# Reshaping a nanobody against an HxsD-like protein

The starting design was a 112-residue nanobody directed at a largely helical patch on an HxsD-like protein from a Myxococcales bacterium.

Target sequence: MTQLRFHRELYHPEAVAEALSAFAAYAELTRADDDDAIVVEVAPRYPRHARRIVGELQNYALAKTIDRGGAR

Starting nanobody: EVQLVESGGGLVQAGGSLRLSCVASGITSGLEFMAWYRQPPGNERDWVATILDDIPSDADSVKGRFTVSRDNAKNTLYLQMNSLEPEDTATYYCWDIDRRIWGQGTLVTVSS

Predicted complex (target, then binder):
């Protein structure tokens, strides 16, 4: 289980939400935000792909943030 | 170098079916992590479905109606769309998650 922090100054909240939806089949995702970040506990469902799932979730959220014109 | 080309779009009546293809060229490895997005007229791109190896994931709005698959021998990603509704009208794009490239899109119009 890995905790990811999506800092609100770096990630668009809708981009993060999109990434979580896209990865829901690949991991159990539990969201518990704090003031500075969207915080996600990631439990990959496929051990063979665990590192790739965690890494690509972060990259997906960043790529979609850029696609939306940045964190704001 | 790497290019994605979608095809299979067109005009179809509600209740109909279409199969979209996304052919990749210029690649030296397979299409392991791919997605379909769609952009309805005047709206932003929405996620439709993702596939990691043979493990699919799809949006609730298309669950049970759309099926994502791939054929790595042909470097092709597919989207089988059944029970189409007018709300499915959009330009459909394939997205290579690993390589971060988009295709050009193929238009699907579903008439009532």
């Amino acid at each position: 289980m890995t905790q990811l922090r999506f800092h609100r100054e770096l990630y668009h909240p809708e981009a993060v939400a999109e990434a979580l939806s896209a990865f829901a089949a690949y991991a159990e995702l539990t969201r518990a935000d704090d003031d500075d970040a969207i915080v996600v506990e990631v439990a990959p469902r496929y051990p063979r792909h665990a590192r790739r799932i965690v890494g690509e979730l972060q990259n997906y959220a960043l790529a979609k943030t850029i696609d939306r014109g940045g964190a704001r | 170098e790497v290019q994605l080309v979608e095809s299979g779009g067109g005009l179809v009546q509600a209740g109909g079916s279409l199969r979209l293809s996304c052919v990749a060229s210029g690649i030296t490895s397979g299409l392991e992590f791919m997605a379909w997005y769609r952009q309805p007229p005047g709206n932003e791109r929405d996620w439709v479905a993702t596939i990691l190896d043979d493990i699919p994931s799809d949006a609730d709005s298309v669950k049970g109606r759309f099926t994502v698959s791939r054929d790595n021998a042909k470097n092709t990603l597919y989207l089988q769309m059944n029970s189409l509704e007018p709300e499915d009208t959009a330009t459909y794009y394939c997205w290579d998650i690993d390589r971060r490239i988009w295709g050009q899109g193929t238009l699907v119009t579903v008439s009532s």

The structures and binding outcomes here are all predictions, with no experimental measurements behind them. Residues are numbered sequentially along each chain, without an antibody numbering scheme.

The nanobody's CDR2 loop gathered around target Tyr26, while CDR1 faced target Phe23, Arg52 and Glu56. CDR3 and the neighbouring framework lay against the helix carrying target Tyr60 and Lys64, and framework Trp47 rested on target Ser21 and Ala22.

## 1. Phe33 to Leu

On this prediction, changing CDR1's Phe33 to Leu made binding much stronger. Leucine kept the ring's contacts with target Phe23 and Glu56, and its smaller size may have let the surfaces settle together. Binder Asp53 traded a hydrogen bond to target His49 for a salt bridge with Arg52, and binder Trp95 gained packing against target Lys64. This variant became the current lead.

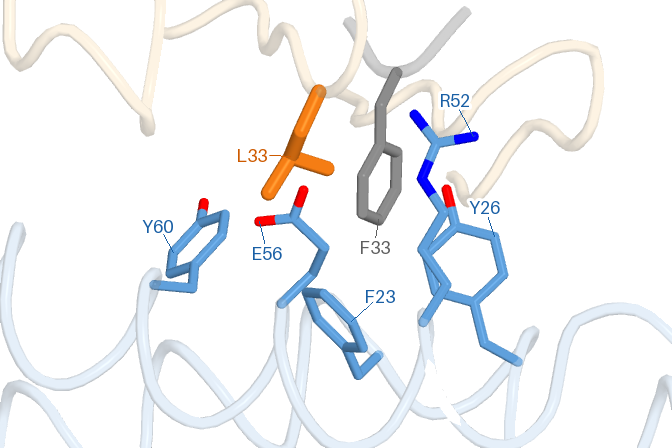
Phe33 to Leu near target Phe23, Tyr26, Arg52, Glu56 and Tyr60, with the old side chain gray, the new one orange and target residues blue. The close-ups each come from a single predicted structure, whose polar contacts are dashed; the discussion ignores those that don't recur across predictions.

## 2. Leu33 to His and Trp95 to Tyr

The predicted affinity with Leu33 to His and Trp95 to Tyr fell far below the current lead's. No reliable binding pose emerged. Leu33 had touched target Phe23 and Glu56, while CDR3's Trp95 had spanned target Tyr60, Ala63 and Lys64. Either substitution could have disturbed that packing.

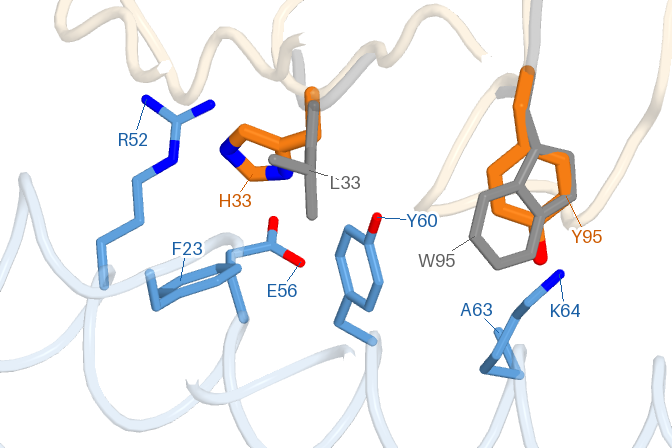
Leu33 to His and Trp95 to Tyr, overlaid on the earlier pose near target Phe23, Glu56, Tyr60 and Lys64.

## 3. Ile55 to Leu and Pro56 to Lys

Were the binder to take on Ile55 to Leu and Pro56 to Lys, the expected result would be a large loss of binding. The complex could not be modelled confidently. In CDR2, Ile55 had nestled against target Tyr26, Tyr46 and His49. Pro56 had only grazed the target, though its rigid ring may have shaped the loop.

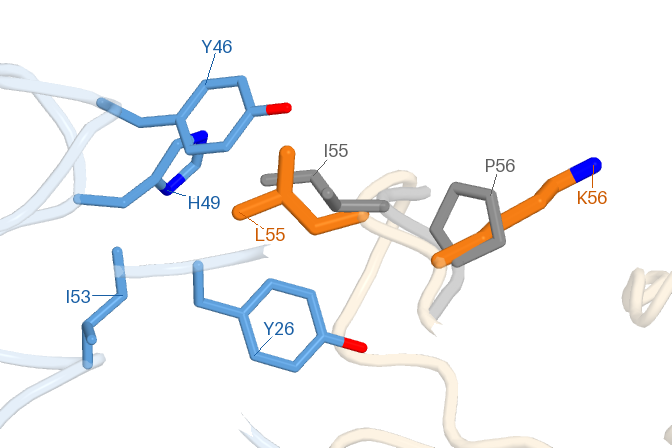
Ile55 to Leu and Pro56 to Lys, overlaid on the earlier pose near target Tyr26, Tyr46 and His49.

## 4. Ile97 to Thr

Compared with the current lead, Ile97 to Thr was predicted to reduce affinity. This CDR3 isoleucine had packed against target Tyr60, whereas threonine merely brushed target Glu56. A small polar side chain was probably a poorer partner for the aromatic ring.

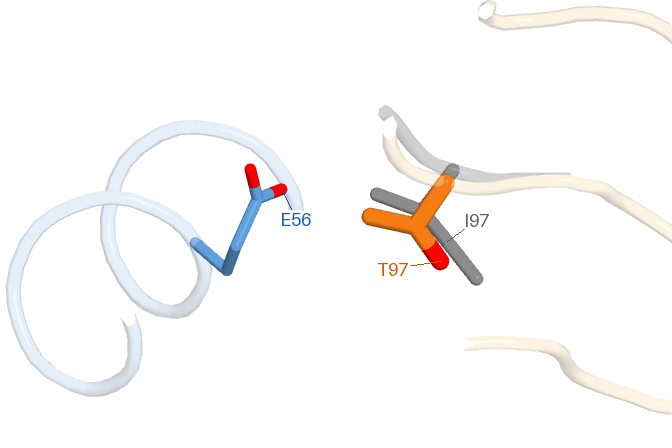
Ile97 to Thr beside target Glu56, with the old binder overlaid on the new pose.

## 5. Leu33 to His

Taken on its own, Leu33 to His appeared to strongly disfavor predicted binding. Again there was no dependable pose, so histidine alone was enough to reproduce the loss in variant 2. The site beside target Phe23 seemed to prefer a compact hydrocarbon to a polar ring.

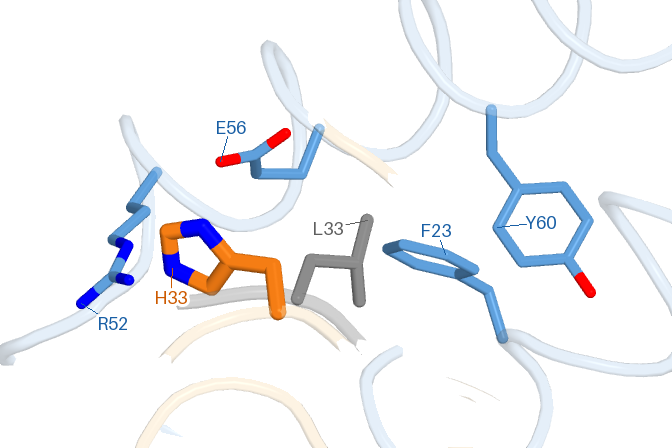
Leu33 to His, overlaid on the earlier pose near target Phe23, Arg52, Glu56 and Tyr60.

## 6. Ile51 to Leu and Ile97 to Val

On this prediction, Ile51 to Leu with Ile97 to Val left binding about the same. Binder position 51 scarcely reached target Tyr26 with either side chain, and valine preserved the packing on target Tyr60. A hydrogen bond from binder Asp98 to target Asn59 disappeared at no evident cost. The current lead stayed in place.

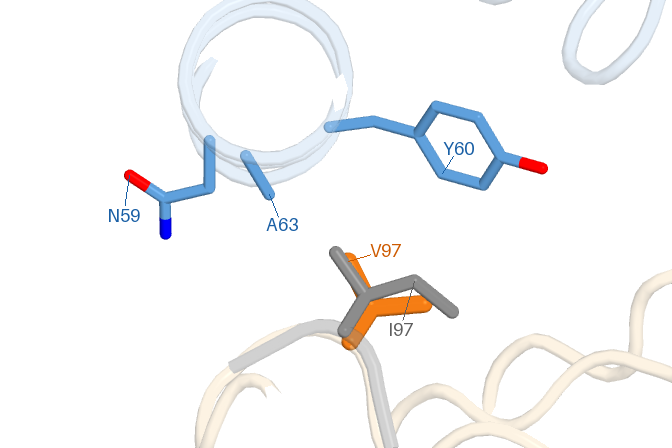
Ile97 to Val near target Asn59, Tyr60 and Ala63.

## 7. Glu32 to Val

The computed affinity conferred by Glu32 to Val trailed the current lead's by a wide margin. In CDR1, valine removed a negative charge close to target Glu56 and packed against target Arg52. However, binder Asp53 lost its salt bridge to Arg52, and binder Ser57 and Asp98 lost hydrogen bonds. The glutamate may have supported this polar network indirectly.

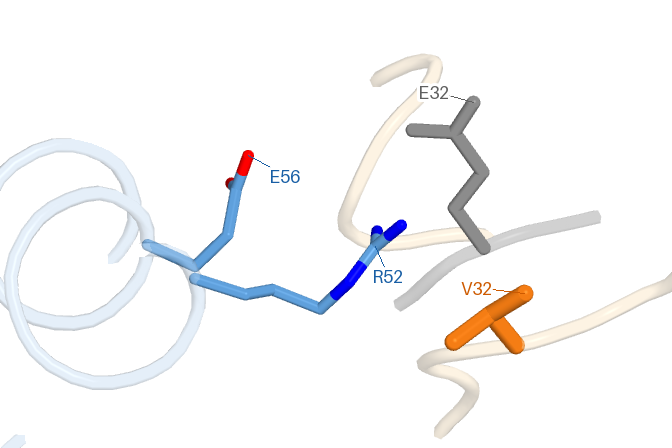
Glu32 to Val near target Arg52 and Glu56.

## 8. Glu32 to Gln and Leu52 to Tyr

Adopting Glu32 to Gln and Leu52 to Tyr was expected to bring a large loss of binding. Gln32 hydrogen-bonded to target Arg52. Tyr52 kept leucine's contacts with target Tyr26, but left target Ile53 for His49 and Arg52. The salt bridge to Arg52 passed from binder Asp53 to Asp98, and binder Arg100 came away from target Ile66. The new polar contacts apparently did not compensate for the rearrangement.

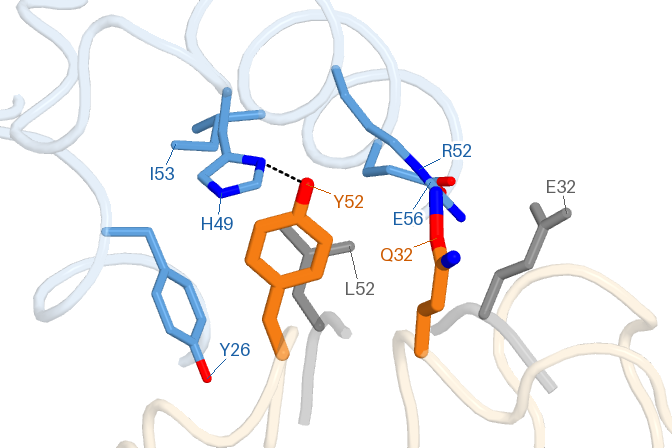
Leu52 to Tyr and Glu32 to Gln near target Tyr26, His49, Arg52, Ile53 and Glu56.

## 9. Ile97 to Val

Relative to the current lead, Ile97 to Val was predicted to preserve affinity, and it was not adopted here. Valine still met target Tyr60. Since it is about the size of threonine, the earlier loss at this position probably reflected polarity more than size.

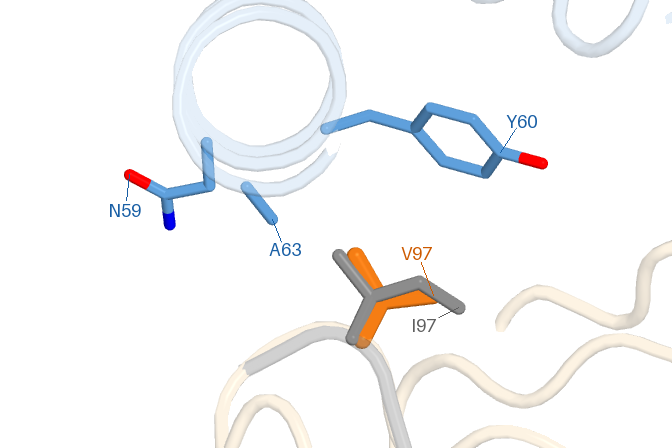
Ile97 to Val beside target Asn59, Tyr60 and Ala63.

## 10. Ser57 to Ala

By itself, Ser57 to Ala appeared to weaken modelled binding sharply. Alanine still touched target Tyr26 but lacked the hydroxyl that had bonded to the backbone of target Ala22. Binder Leu33 also lost contact with target Phe23, suggesting that this small CDR2 anchor helped position the wider interface.

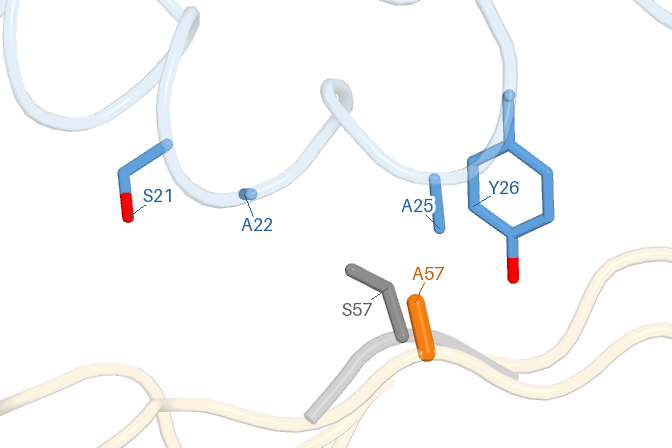
Ser57 to Ala near target Ser21, Ala22, Ala25 and Tyr26.

## 11. Pro56 to Tyr and Arg100 to Leu

On this prediction, Pro56 to Tyr with Arg100 to Leu made binding much weaker. The variant had no trustworthy pose. CDR3's Arg100 had lain against target Ala63 and Ile66, and Pro56 had skimmed target Ala25 and Tyr26. As in variant 3, losing proline may have loosened CDR2, but its effect was not isolated.

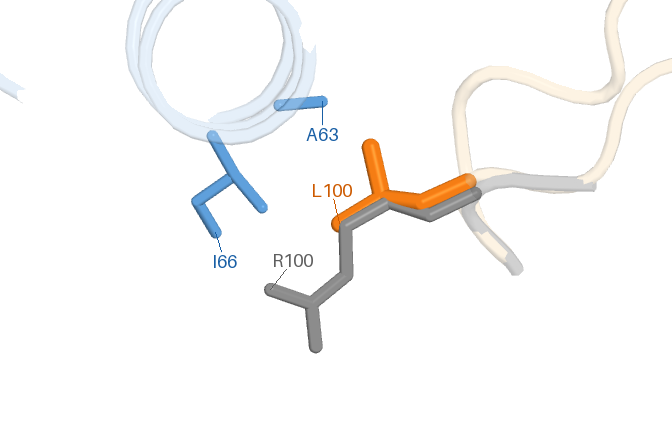
Arg100 to Leu, overlaid on the earlier pose near target Ala63 and Ile66.

## 12. Ile55 to Thr and Ser57 to Gly

The affinity predicted for Ile55 to Thr with Ser57 to Gly was far below the current lead's. The nanobody took a different pose, with Thr55 against target Tyr46 and Gly57 barely reaching it. Both positions lost their hold on target Tyr26, and the bond to target Ala22 vanished, probably leaving CDR2 poorly anchored.

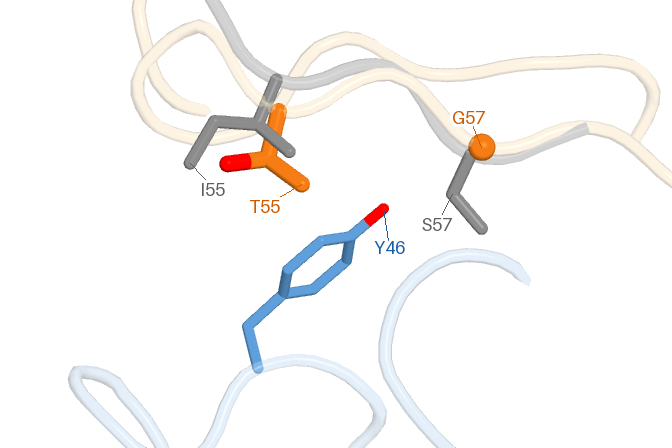
Ile55 to Thr and Ser57 to Gly beside target Tyr46, with the old binder overlaid on the new pose.

## 13. Arg100 to Pro

Were the binder to take on Arg100 to Pro, a large drop in binding would be expected. Proline made no consistent target contact where arginine had reached Ala63 and Ile66. Binder Asp53's salt bridge and Asp98's hydrogen bond also disappeared. Proline's constrained backbone may have distorted CDR3, spreading the damage beyond one side chain.

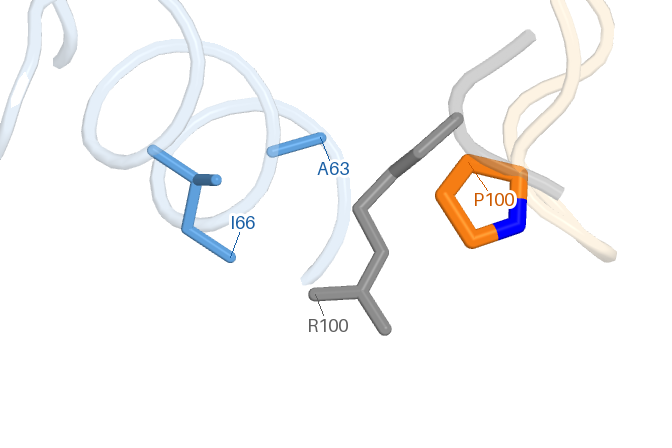
Arg100 to Pro near target Ala63 and Ile66.

## 14. Ile97 to Pro and Arg100 to Thr

Compared with the current lead, Ile97 to Pro with Arg100 to Thr was predicted to leave affinity roughly unchanged. Pro97 maintained nonpolar packing on target Tyr60, while Thr100 only just touched target Ala63. Arginine's contacts therefore seemed dispensable in this combination, supporting a backbone explanation for the previous result. Neither substitution was kept.

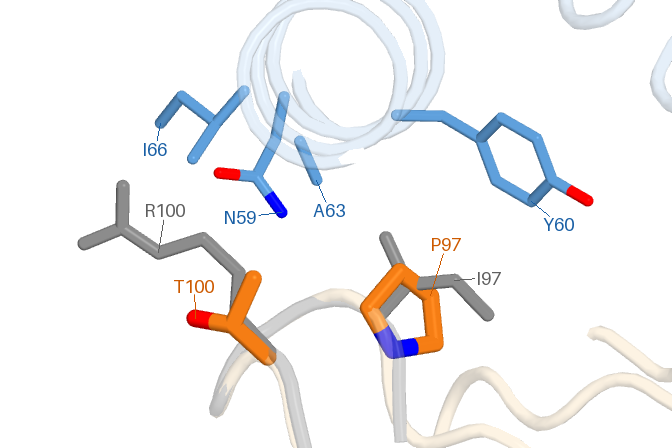
Ile97 to Pro and Arg100 to Thr near target Asn59, Tyr60, Ala63 and Ile66.

## 15. Ser57 to Trp

Taken alone, Ser57 to Trp appeared highly unfavorable for predicted binding. No convincing pose was found. Tryptophan removed the hydroxyl that bonded to target Ala22 and was probably too bulky for the space beside target Tyr26.

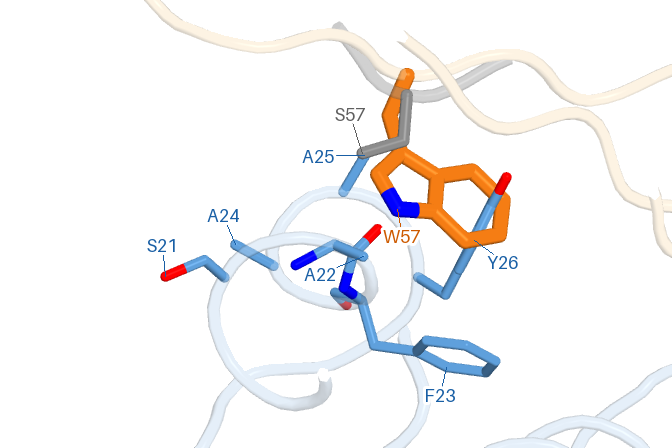
Ser57 to Trp, overlaid on the earlier pose near target Ser21 through Tyr26.

## 16. Ile55 to Leu and Ile97 to Val

On this prediction, Ile55 to Leu with Ile97 to Val made binding stronger. Leu55 retained the backbone hydrogen bond to target Tyr26 and the packing on Tyr26, Tyr46 and His49, while Val97 stayed against target Tyr60.

Since Val97 alone had been neutral, leucine was the likely source of the gain, though the unchanged contacts did not explain it. This also pointed to Pro56 to Lys as the trouble in variant 3. Both substitutions entered the current lead.

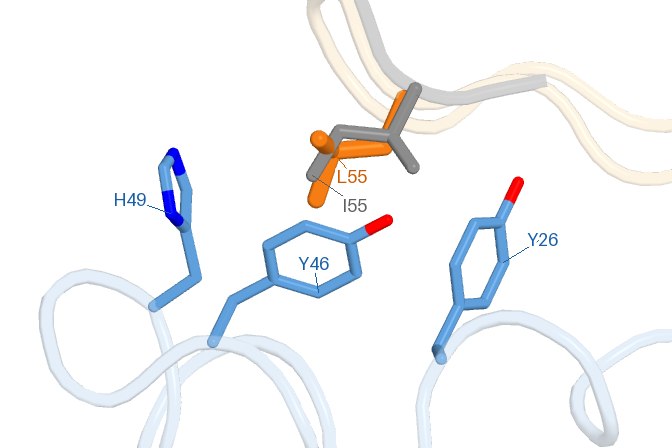
Ile55 to Leu near target Tyr26, Tyr46 and His49.

## 17. Thr50 to Phe

The modelled affinity conferred by Thr50 to Phe fell well short of the current lead's. This CDR2 position lost its backbone hydrogen bond with target Tyr26, and the new ring packed against target Phe23 and Tyr26. The pose shifted, separating binder Leu33 from Phe23 and breaking binder Tyr37's bond to target Glu18. The added bulk seemed to push the nanobody out of register.

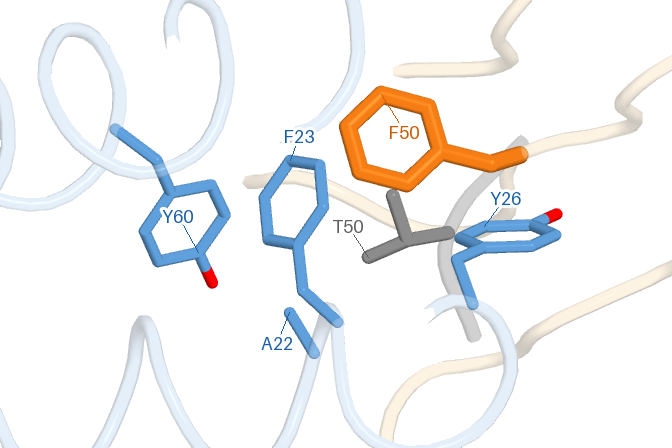
Thr50 to Phe near target Ala22, Phe23, Tyr26 and Tyr60.

## 18. Asp98 to His and Arg100 to Tyr

Were the binder to take on Asp98 to His and Arg100 to Tyr, the predicted result would be improved binding. Asp98 had bonded to target Asn59 but sat near the like charge of target Glu56. His98 instead hydrogen-bonded to Glu56 and packed against it, while Tyr100 took over arginine's contacts with target Ala63 and Ile66.

Relieved repulsion and aromatic packing could each have helped, but they were not tested separately. This variant became the current lead.

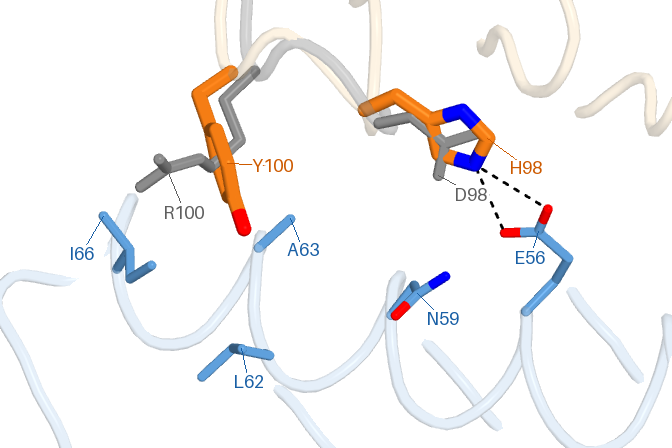
Arg100 to Tyr and Asp98 to His near target Glu56, Asn59, Leu62, Ala63 and Ile66.

## 19. Leu52 to Trp and Trp95 to Ile

Against the current lead, Leu52 to Trp with Trp95 to Ile was predicted to reduce affinity greatly. The pose became uncertain. Tryptophan may have crowded leucine's place between target Tyr26 and Glu56, or isoleucine may have been too small to cover target Tyr60, Ala63 and Lys64.

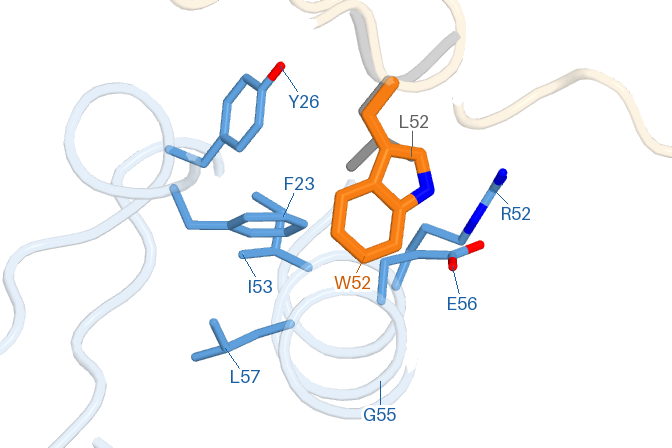
Leu52 to Trp, overlaid on the earlier pose near target Phe23, Tyr26, Arg52, Ile53 and Glu56.

## What this target wants from a binder

The best design was variant 18, carrying Phe33 to Leu, Ile55 to Leu, Ile97 to Val, Asp98 to His and Arg100 to Tyr. It had a confidently modelled interface and was predicted to bind far better than the start.

Final nanobody: EVQLVESGGGLVQAGGSLRLSCVASGITSGLELMAWYRQPPGNERDWVATILDDLPSDADSVKGRFTVSRDNAKNTLYLQMNSLEPEDTATYYCWDVHRYIWGQGTLVTVSS

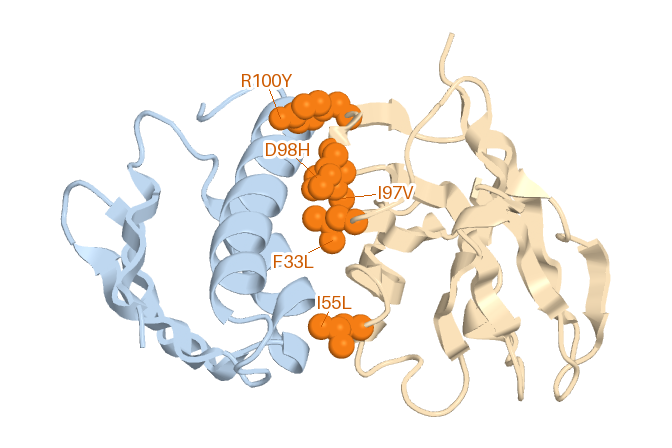
The final complex, with the target pale blue, the binder pale orange and side chains that differ from the start as orange spheres.

The predictions favored compact side chains around target Phe23 and Tyr26: leucines at binder positions 33, 52 and 55, with Thr50 and the hydroxyl of Ser57 as anchors. Binder Asp53 paired with target Arg52, while framework Tyr37 and Trp47 held the helix bearing target Glu18 and Ala22.

Along the helix carrying target Tyr60, they favored keeping binder Trp95 and a nonpolar residue at 97. The best pairing tested at 98 and 100 set a hydrogen-bond donor opposite target Glu56 and an aromatic ring over Ala63 and Ile66.

They disfavored histidine at binder position 33, large rings at 50 or 57, threonine at 97 and proline at 100. Every variant replacing binder Glu32, Leu52, Pro56 or Trp95 also fared much worse, although only Glu32 was changed on its own.